# Single swaps in a minibinder against a primase-helicase zinc-binding protein

The target is a primase-helicase zinc-binding domain-containing protein from Enterobacterales.

Target sequence: MRNIDLIRQVISASENNWPHVLGCLNINVPDSPRRHAPCPACGGKDRFRFDDNGRGSFICNQCGAGDGLDLIKRVNNCDTTEAALLAADVLGIDYRTTETPKATSQKREQL

Starting minibinder: QIKIYIKNKDIPVTYKEDDGLLIFWGFDKKEEKLLNIYYVDIDKKNEEFEWEKDGVIVAKVIIQ

All structures, gains, losses and neutral effects described here are computed estimates, not measurements.

## W25K

The binder's Trp25, on strand 3, has no steady contact with the target. Is a swap to lysine a gain or a loss for predicted binding?

Seemingly a gain, and this design becomes the current lead. Lys25 forms a salt bridge with the target's Asp70 and a hydrogen bond to the backbone of its Ala65. These links probably outweigh the cost of bringing a positive charge near target Arg74.

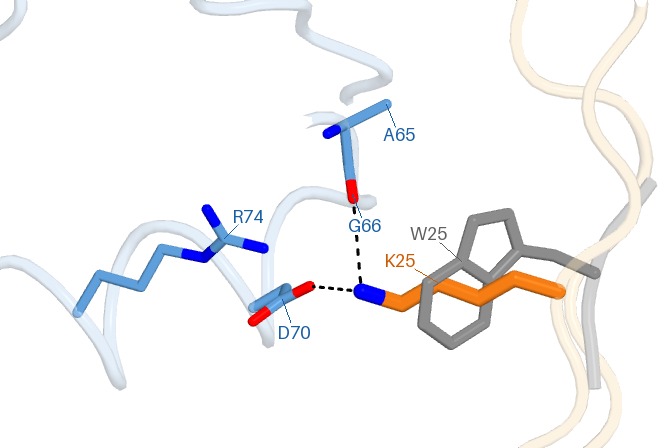
W25K, with the old side chain in gray, the new one in orange, and target Ala65, Gly66, Asp70 and Arg74 in blue. Throughout, dashed lines are the polar contacts of just the one model drawn; the text goes by what most predictions agree on, which may be fewer bonds.

## D18K

On binder strand 2, Asp18 makes a salt bridge with target Lys73, hydrogen-bonds to the side chain and backbone of target Thr80, and lies near target Asp79. With lysine here, is modelled binding up, down or flat?

Down, so Asp18 stays. Lys18 only grazes Lys73, and the binder's Asp19 takes over the bonds to Thr80. Losing the salt bridge likely contributes to the drop.

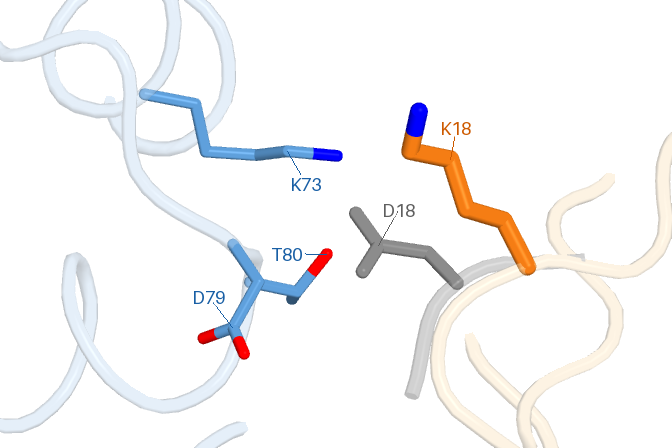
D18K beside target Lys73, Asp79 and Thr80.

## L34M

Leu34, on binder strand 4, rests against the target's Ser57, Ala65 and Gly66 and makes a backbone hydrogen bond to its Arg55. Is predicted binding diminished with methionine in its place?

No, it is about the same, and the current lead keeps leucine. Met34 makes the same contacts, which suggests that this patch accepts another nonpolar side chain of similar size.

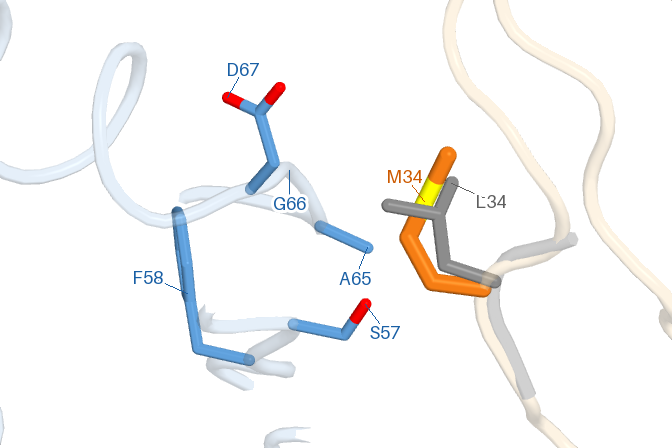
L34M with target Ser57, Phe58, Ala65, Gly66 and Asp67.

## D41W

In the current lead, Asp41 on strand 4 only brushes the target's Arg2 and Ile4. Does a design with tryptophan here outperform the current lead at binding?

No, it is predicted to underperform and is set aside. It has no reliable modelled position on the target, so contacts cannot explain the loss.

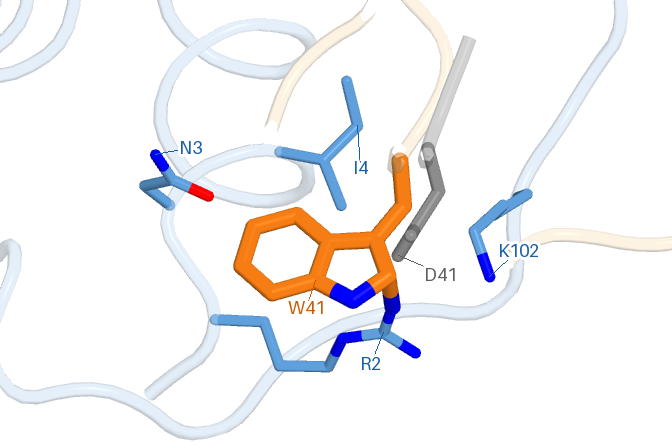
D41W near target Arg2, Asn3, Ile4 and Lys102.

## K33R

The binder's Lys33, on strand 4, makes glancing contact with target Asp51 and Ile59. With arginine instead, is the design expected to bind less or more avidly than the current lead?

About equally avidly, and the swap is not kept. Arg33 skims target Asn53 and Ile59. Exchanging one long, positive side chain for another probably matters little at so loose a contact.

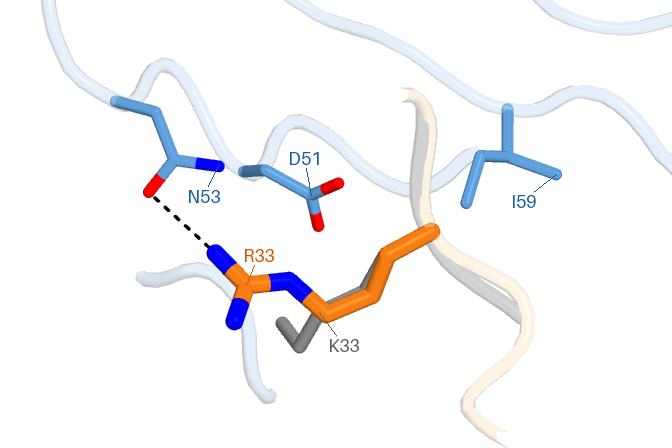
K33R alongside target Asp51, Asn53 and Ile59.

## D19N

Asp19, in a binder loop, hydrogen-bonds to target Thr81 and lies against the similarly charged target Asp79. How does a swap to asparagine rate for predicted binding?

Beneficial, most likely, and the current lead now carries W25K+D19N. Asn19 gives up the bond to Thr81 and forms one to Asp79. The amide is about the size of the acid but is neutral and can donate a hydrogen bond, so it plausibly turns a repulsion into an attraction.

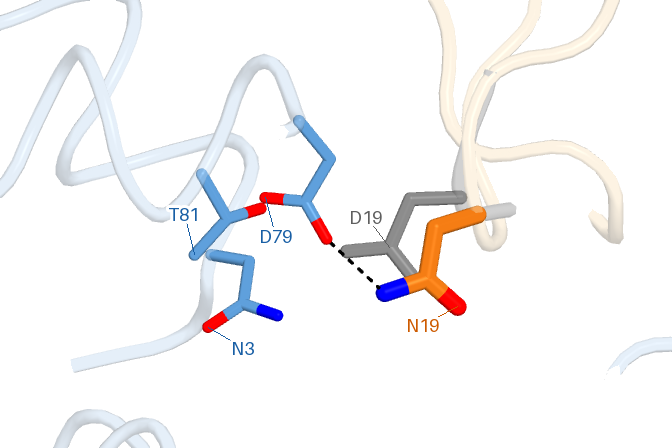
D19N with target Asn3, Asp79 and Thr81.

## L34I

The binder's Leu34 still covers target Ser57, Ala65 and Gly66, with its backbone bonded to target Arg55. Would you call isoleucine here a gain or a loss for computed binding?

Seemingly neither; it is a wash, and leucine stays. Ile34 keeps Ala65 and Gly66 but loses Ser57 and the Arg55 bond. Contact with Ala65 and Gly66, shared by leucine, methionine and isoleucine, may be what matters here.

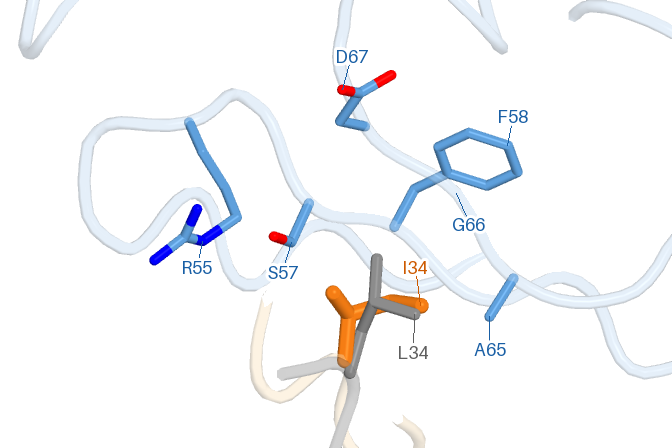
L34I among target Arg55, Ser57, Ala65 and Gly66.

## I37H

Ile37, on binder strand 4, sits against the target's Gly66 and Asp67. Up, down or flat: where does predicted binding go with histidine?

Far down, and the swap is dropped. His37 keeps both contacts and adds a hydrogen bond to Asp67, while the binder's Lys25 loses its bond to the backbone of target Ala65. Burying a polar ring and disturbing Lys25 may cost more than the new bond repays.

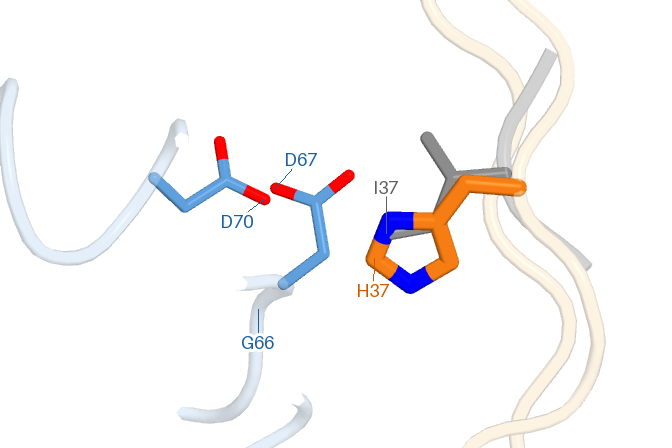
I37H next to target Gly66, Asp67 and Asp70.

## Y39I

On binder strand 4, Tyr39 nestles among target Ile7, Ile11, Leu69 and Thr80. It also hydrogen-bonds to target Asp67 and has a backbone bond to target Arg8. Is modelled binding diminished with isoleucine here?

Yes, greatly diminished, so tyrosine remains. The design cannot be placed on the target with confidence, which leaves the reason uncertain. Isoleucine is nonpolar, but it presumably lacks the ring's reach across this patch, and it has no hydroxyl to offer Asp67.

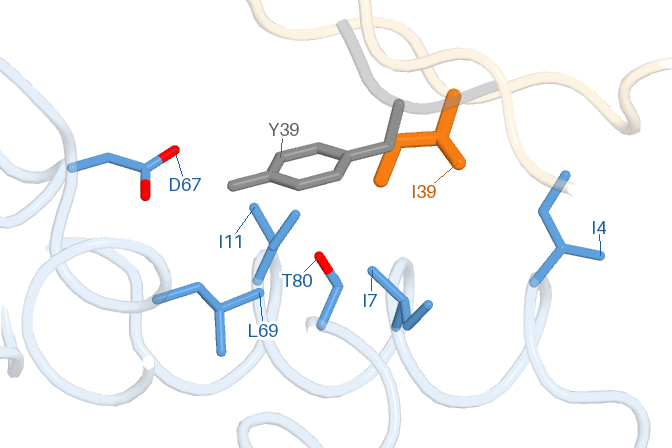
Y39I with target Ile4, Ile7, Ile11, Asp67, Leu69 and Thr80.

## D18E

The binder's Asp18 pairs with target Lys73, leans on target Asp79 and Thr80, and hydrogen-bonds to the latter. Does glutamate, the same charge on a longer side chain, outperform it at binding?

No, it underperforms in the prediction and is not carried forward. Glu18 retains the salt bridge and hydrogen bonds but no longer fits snugly against Thr80. The extra methylene may suit this site less well, implying that length matters as well as charge.

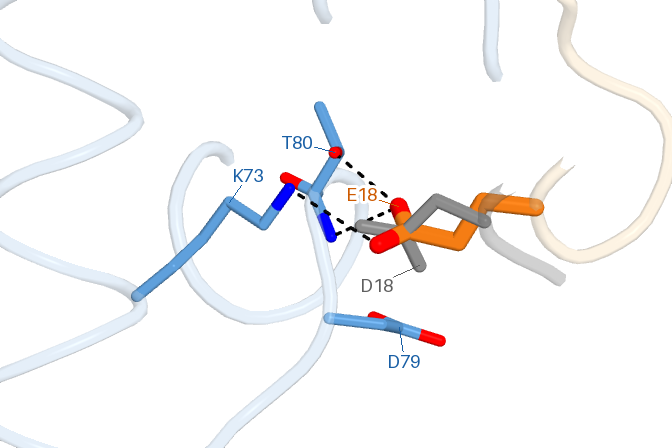
D18E beside target Lys73, Asp79 and Thr80.

## E17F

Glu17, on binder strand 2, makes no lasting contact with the target. With phenylalanine here, is the design predicted to bind less or more avidly than the current lead?

Far less avidly, so Glu17 stays. Phe17 finds no steady partner either. Elsewhere, binder Lys44 comes near the like-charged target Arg2 and binder Ile37 leaves target Gly66, while binder Tyr39 and Asp41 gain some packing. These mixed shifts do not explain so large a loss.

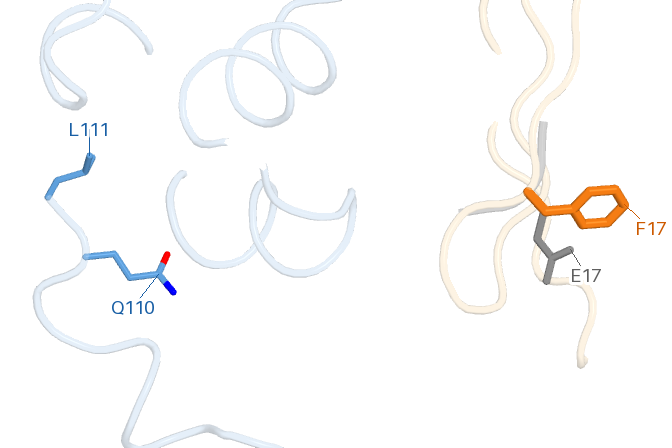
E17F with target Gln110 and Leu111.

## D41W on the W25K+D19N design

With D19N in place, the binder's Asp41 only lightly touches target Ile4. How does tryptophan rate for computed binding in this setting?

Very harmful, most likely, and the current lead is unchanged. Trp41 lies against target Asn3, Ile4 and Pro101, contacts that do not account for the drop. Tryptophan loses in both settings, so the position may prefer a small or acidic side chain.

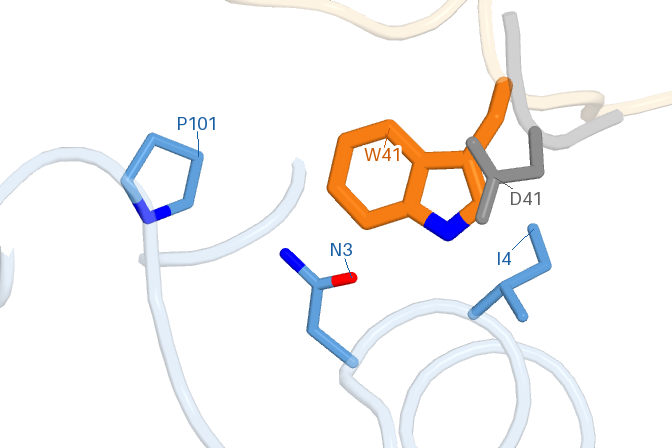
D41W near target Asn3, Ile4 and Pro101.

## D18S

The binder's Asp18 holds target Lys73 by a salt bridge and target Thr80 by hydrogen bonds. Is small, neutral serine a gain or a loss for predicted binding?

Seemingly a large loss, and aspartate is retained. Ser18 scarcely reaches target Lys73, Asp79 or Thr80, and a salt bridge gained between binder Asp41 and target Arg2 does not compensate. Since lysine, glutamate and serine all fall short, the site appears to need aspartate's charge and length together.

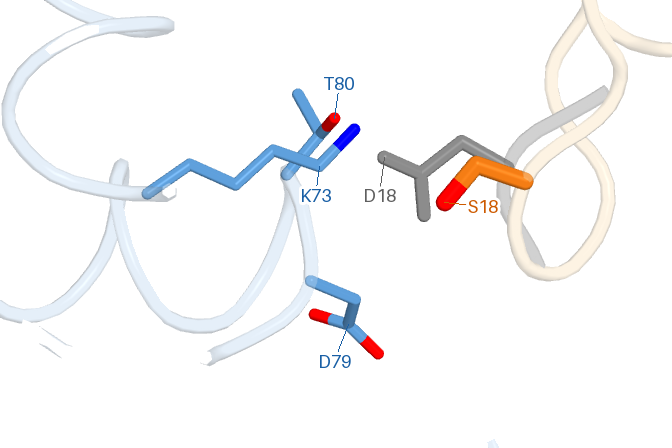
D18S beside target Lys73, Asp79 and Thr80.

## L21N

Leu21, on binder strand 3, presses against the target's Ile4, Ile7 and Thr80. Is expected binding up, down or flat after a swap to asparagine?

Down, so leucine stays. Asn21 makes only faint contact with target Ile4, Ile7 and Thr81. Its shape resembles leucine's, but a polar amide is probably a poor partner for the target's isoleucines.

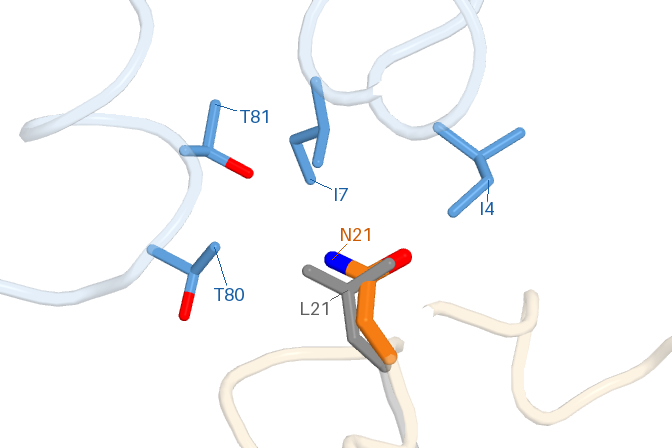
L21N with target Ile4, Ile7, Thr80 and Thr81.

## V40A

Val40, on binder strand 4, just grazes target Ile4. Is predicted binding diminished when it is trimmed to alanine?

No, it is enhanced, and the current lead becomes W25K+D19N+V40A. Ala40 itself only brushes target Ile4 and Arg8. Around it, binder Tyr38 gains a hydrogen bond to Arg8, binder Tyr39 settles against target Asp67 and binder Asp41 against Ile4, although binder Ile37 loses target Gly66. The smaller side chain may let the strand seat better, so that its neighbors supply the gain.

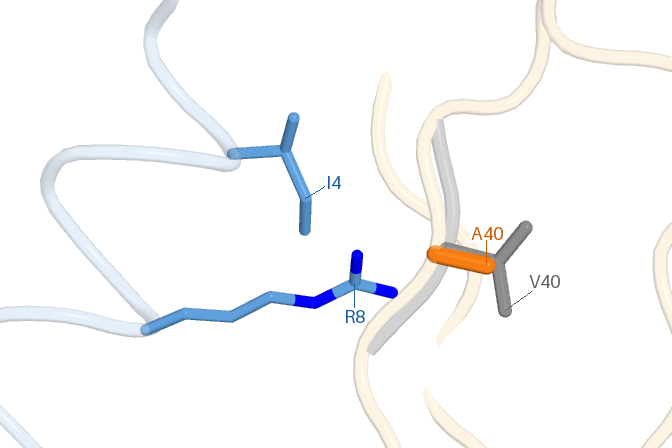
V40A alongside target Ile4 and Arg8.

## E32M

In the current lead, Glu32 on strand 4 has only marginal contact with target Arg49 and Ile59. Does a design with methionine here outperform the current lead at binding?

No, it is computed to underperform by a wide margin and is discarded. Its placement on the target is too uncertain to give contacts. Glu32 forms a salt bridge with Arg49 in the starting design, so a lost charge attraction is one possible cause.

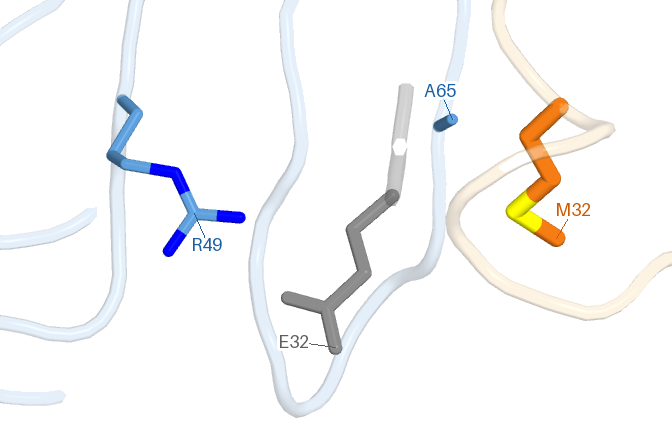
E32M laid onto the earlier design's pose, with target Arg49 and Ala65.

## W25K+D19N+V40A and what the target wants

The best design overall carries W25K+D19N+V40A. It is predicted to bind far better than the start, and its modelled interface is confident.

Final sequence: QIKIYIKNKDIPVTYKEDNGLLIFKGFDKKEEKLLNIYYADIDKKNEEFEWEKDGVIVAKVIIQ

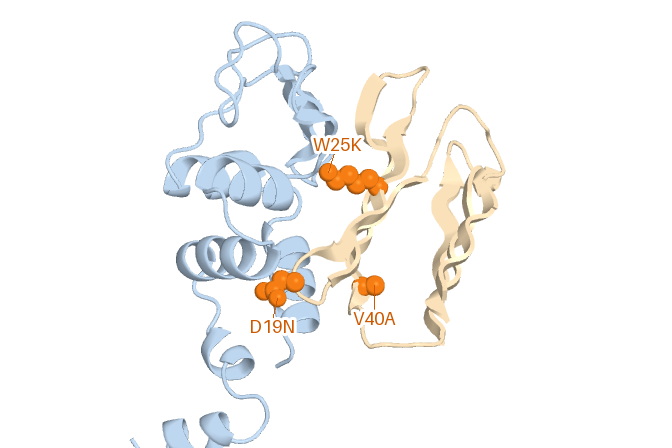
The whole final complex, with the target in pale blue, the binder in pale orange and the side chains changed by W25K+D19N+V40A as orange spheres.

The predictions favor a binder whose strands 3 and 4 present nonpolar side chains to the target. Binder Tyr39 and Leu21 cover the helical patch formed by target Ile4, Ile7, Ile11, Leu69 and Thr80, with the tyrosine also bonding to target Asp67. Binder position 37 does better with isoleucine than histidine, while position 34 accepts leucine, methionine or isoleucine over target Ala65 and Gly66.

Around this core, they favor closely matched polar groups on the binder: aspartate at 18 for target Lys73 and Thr80, a neutral hydrogen-bond donor at 19 for target Asp79, and lysine at 25 for target Asp70. Alanine is preferred to valine at binder position 40, and lysine or arginine serves at 33.

They disfavor changing the charge or length of binder Asp18, making positions 21 or 37 polar, and trading the ring at 39 for isoleucine. They also disfavor large nonpolar replacements for the binder's Glu17, Glu32 and Asp41, even though these acids touch the target little or not at all.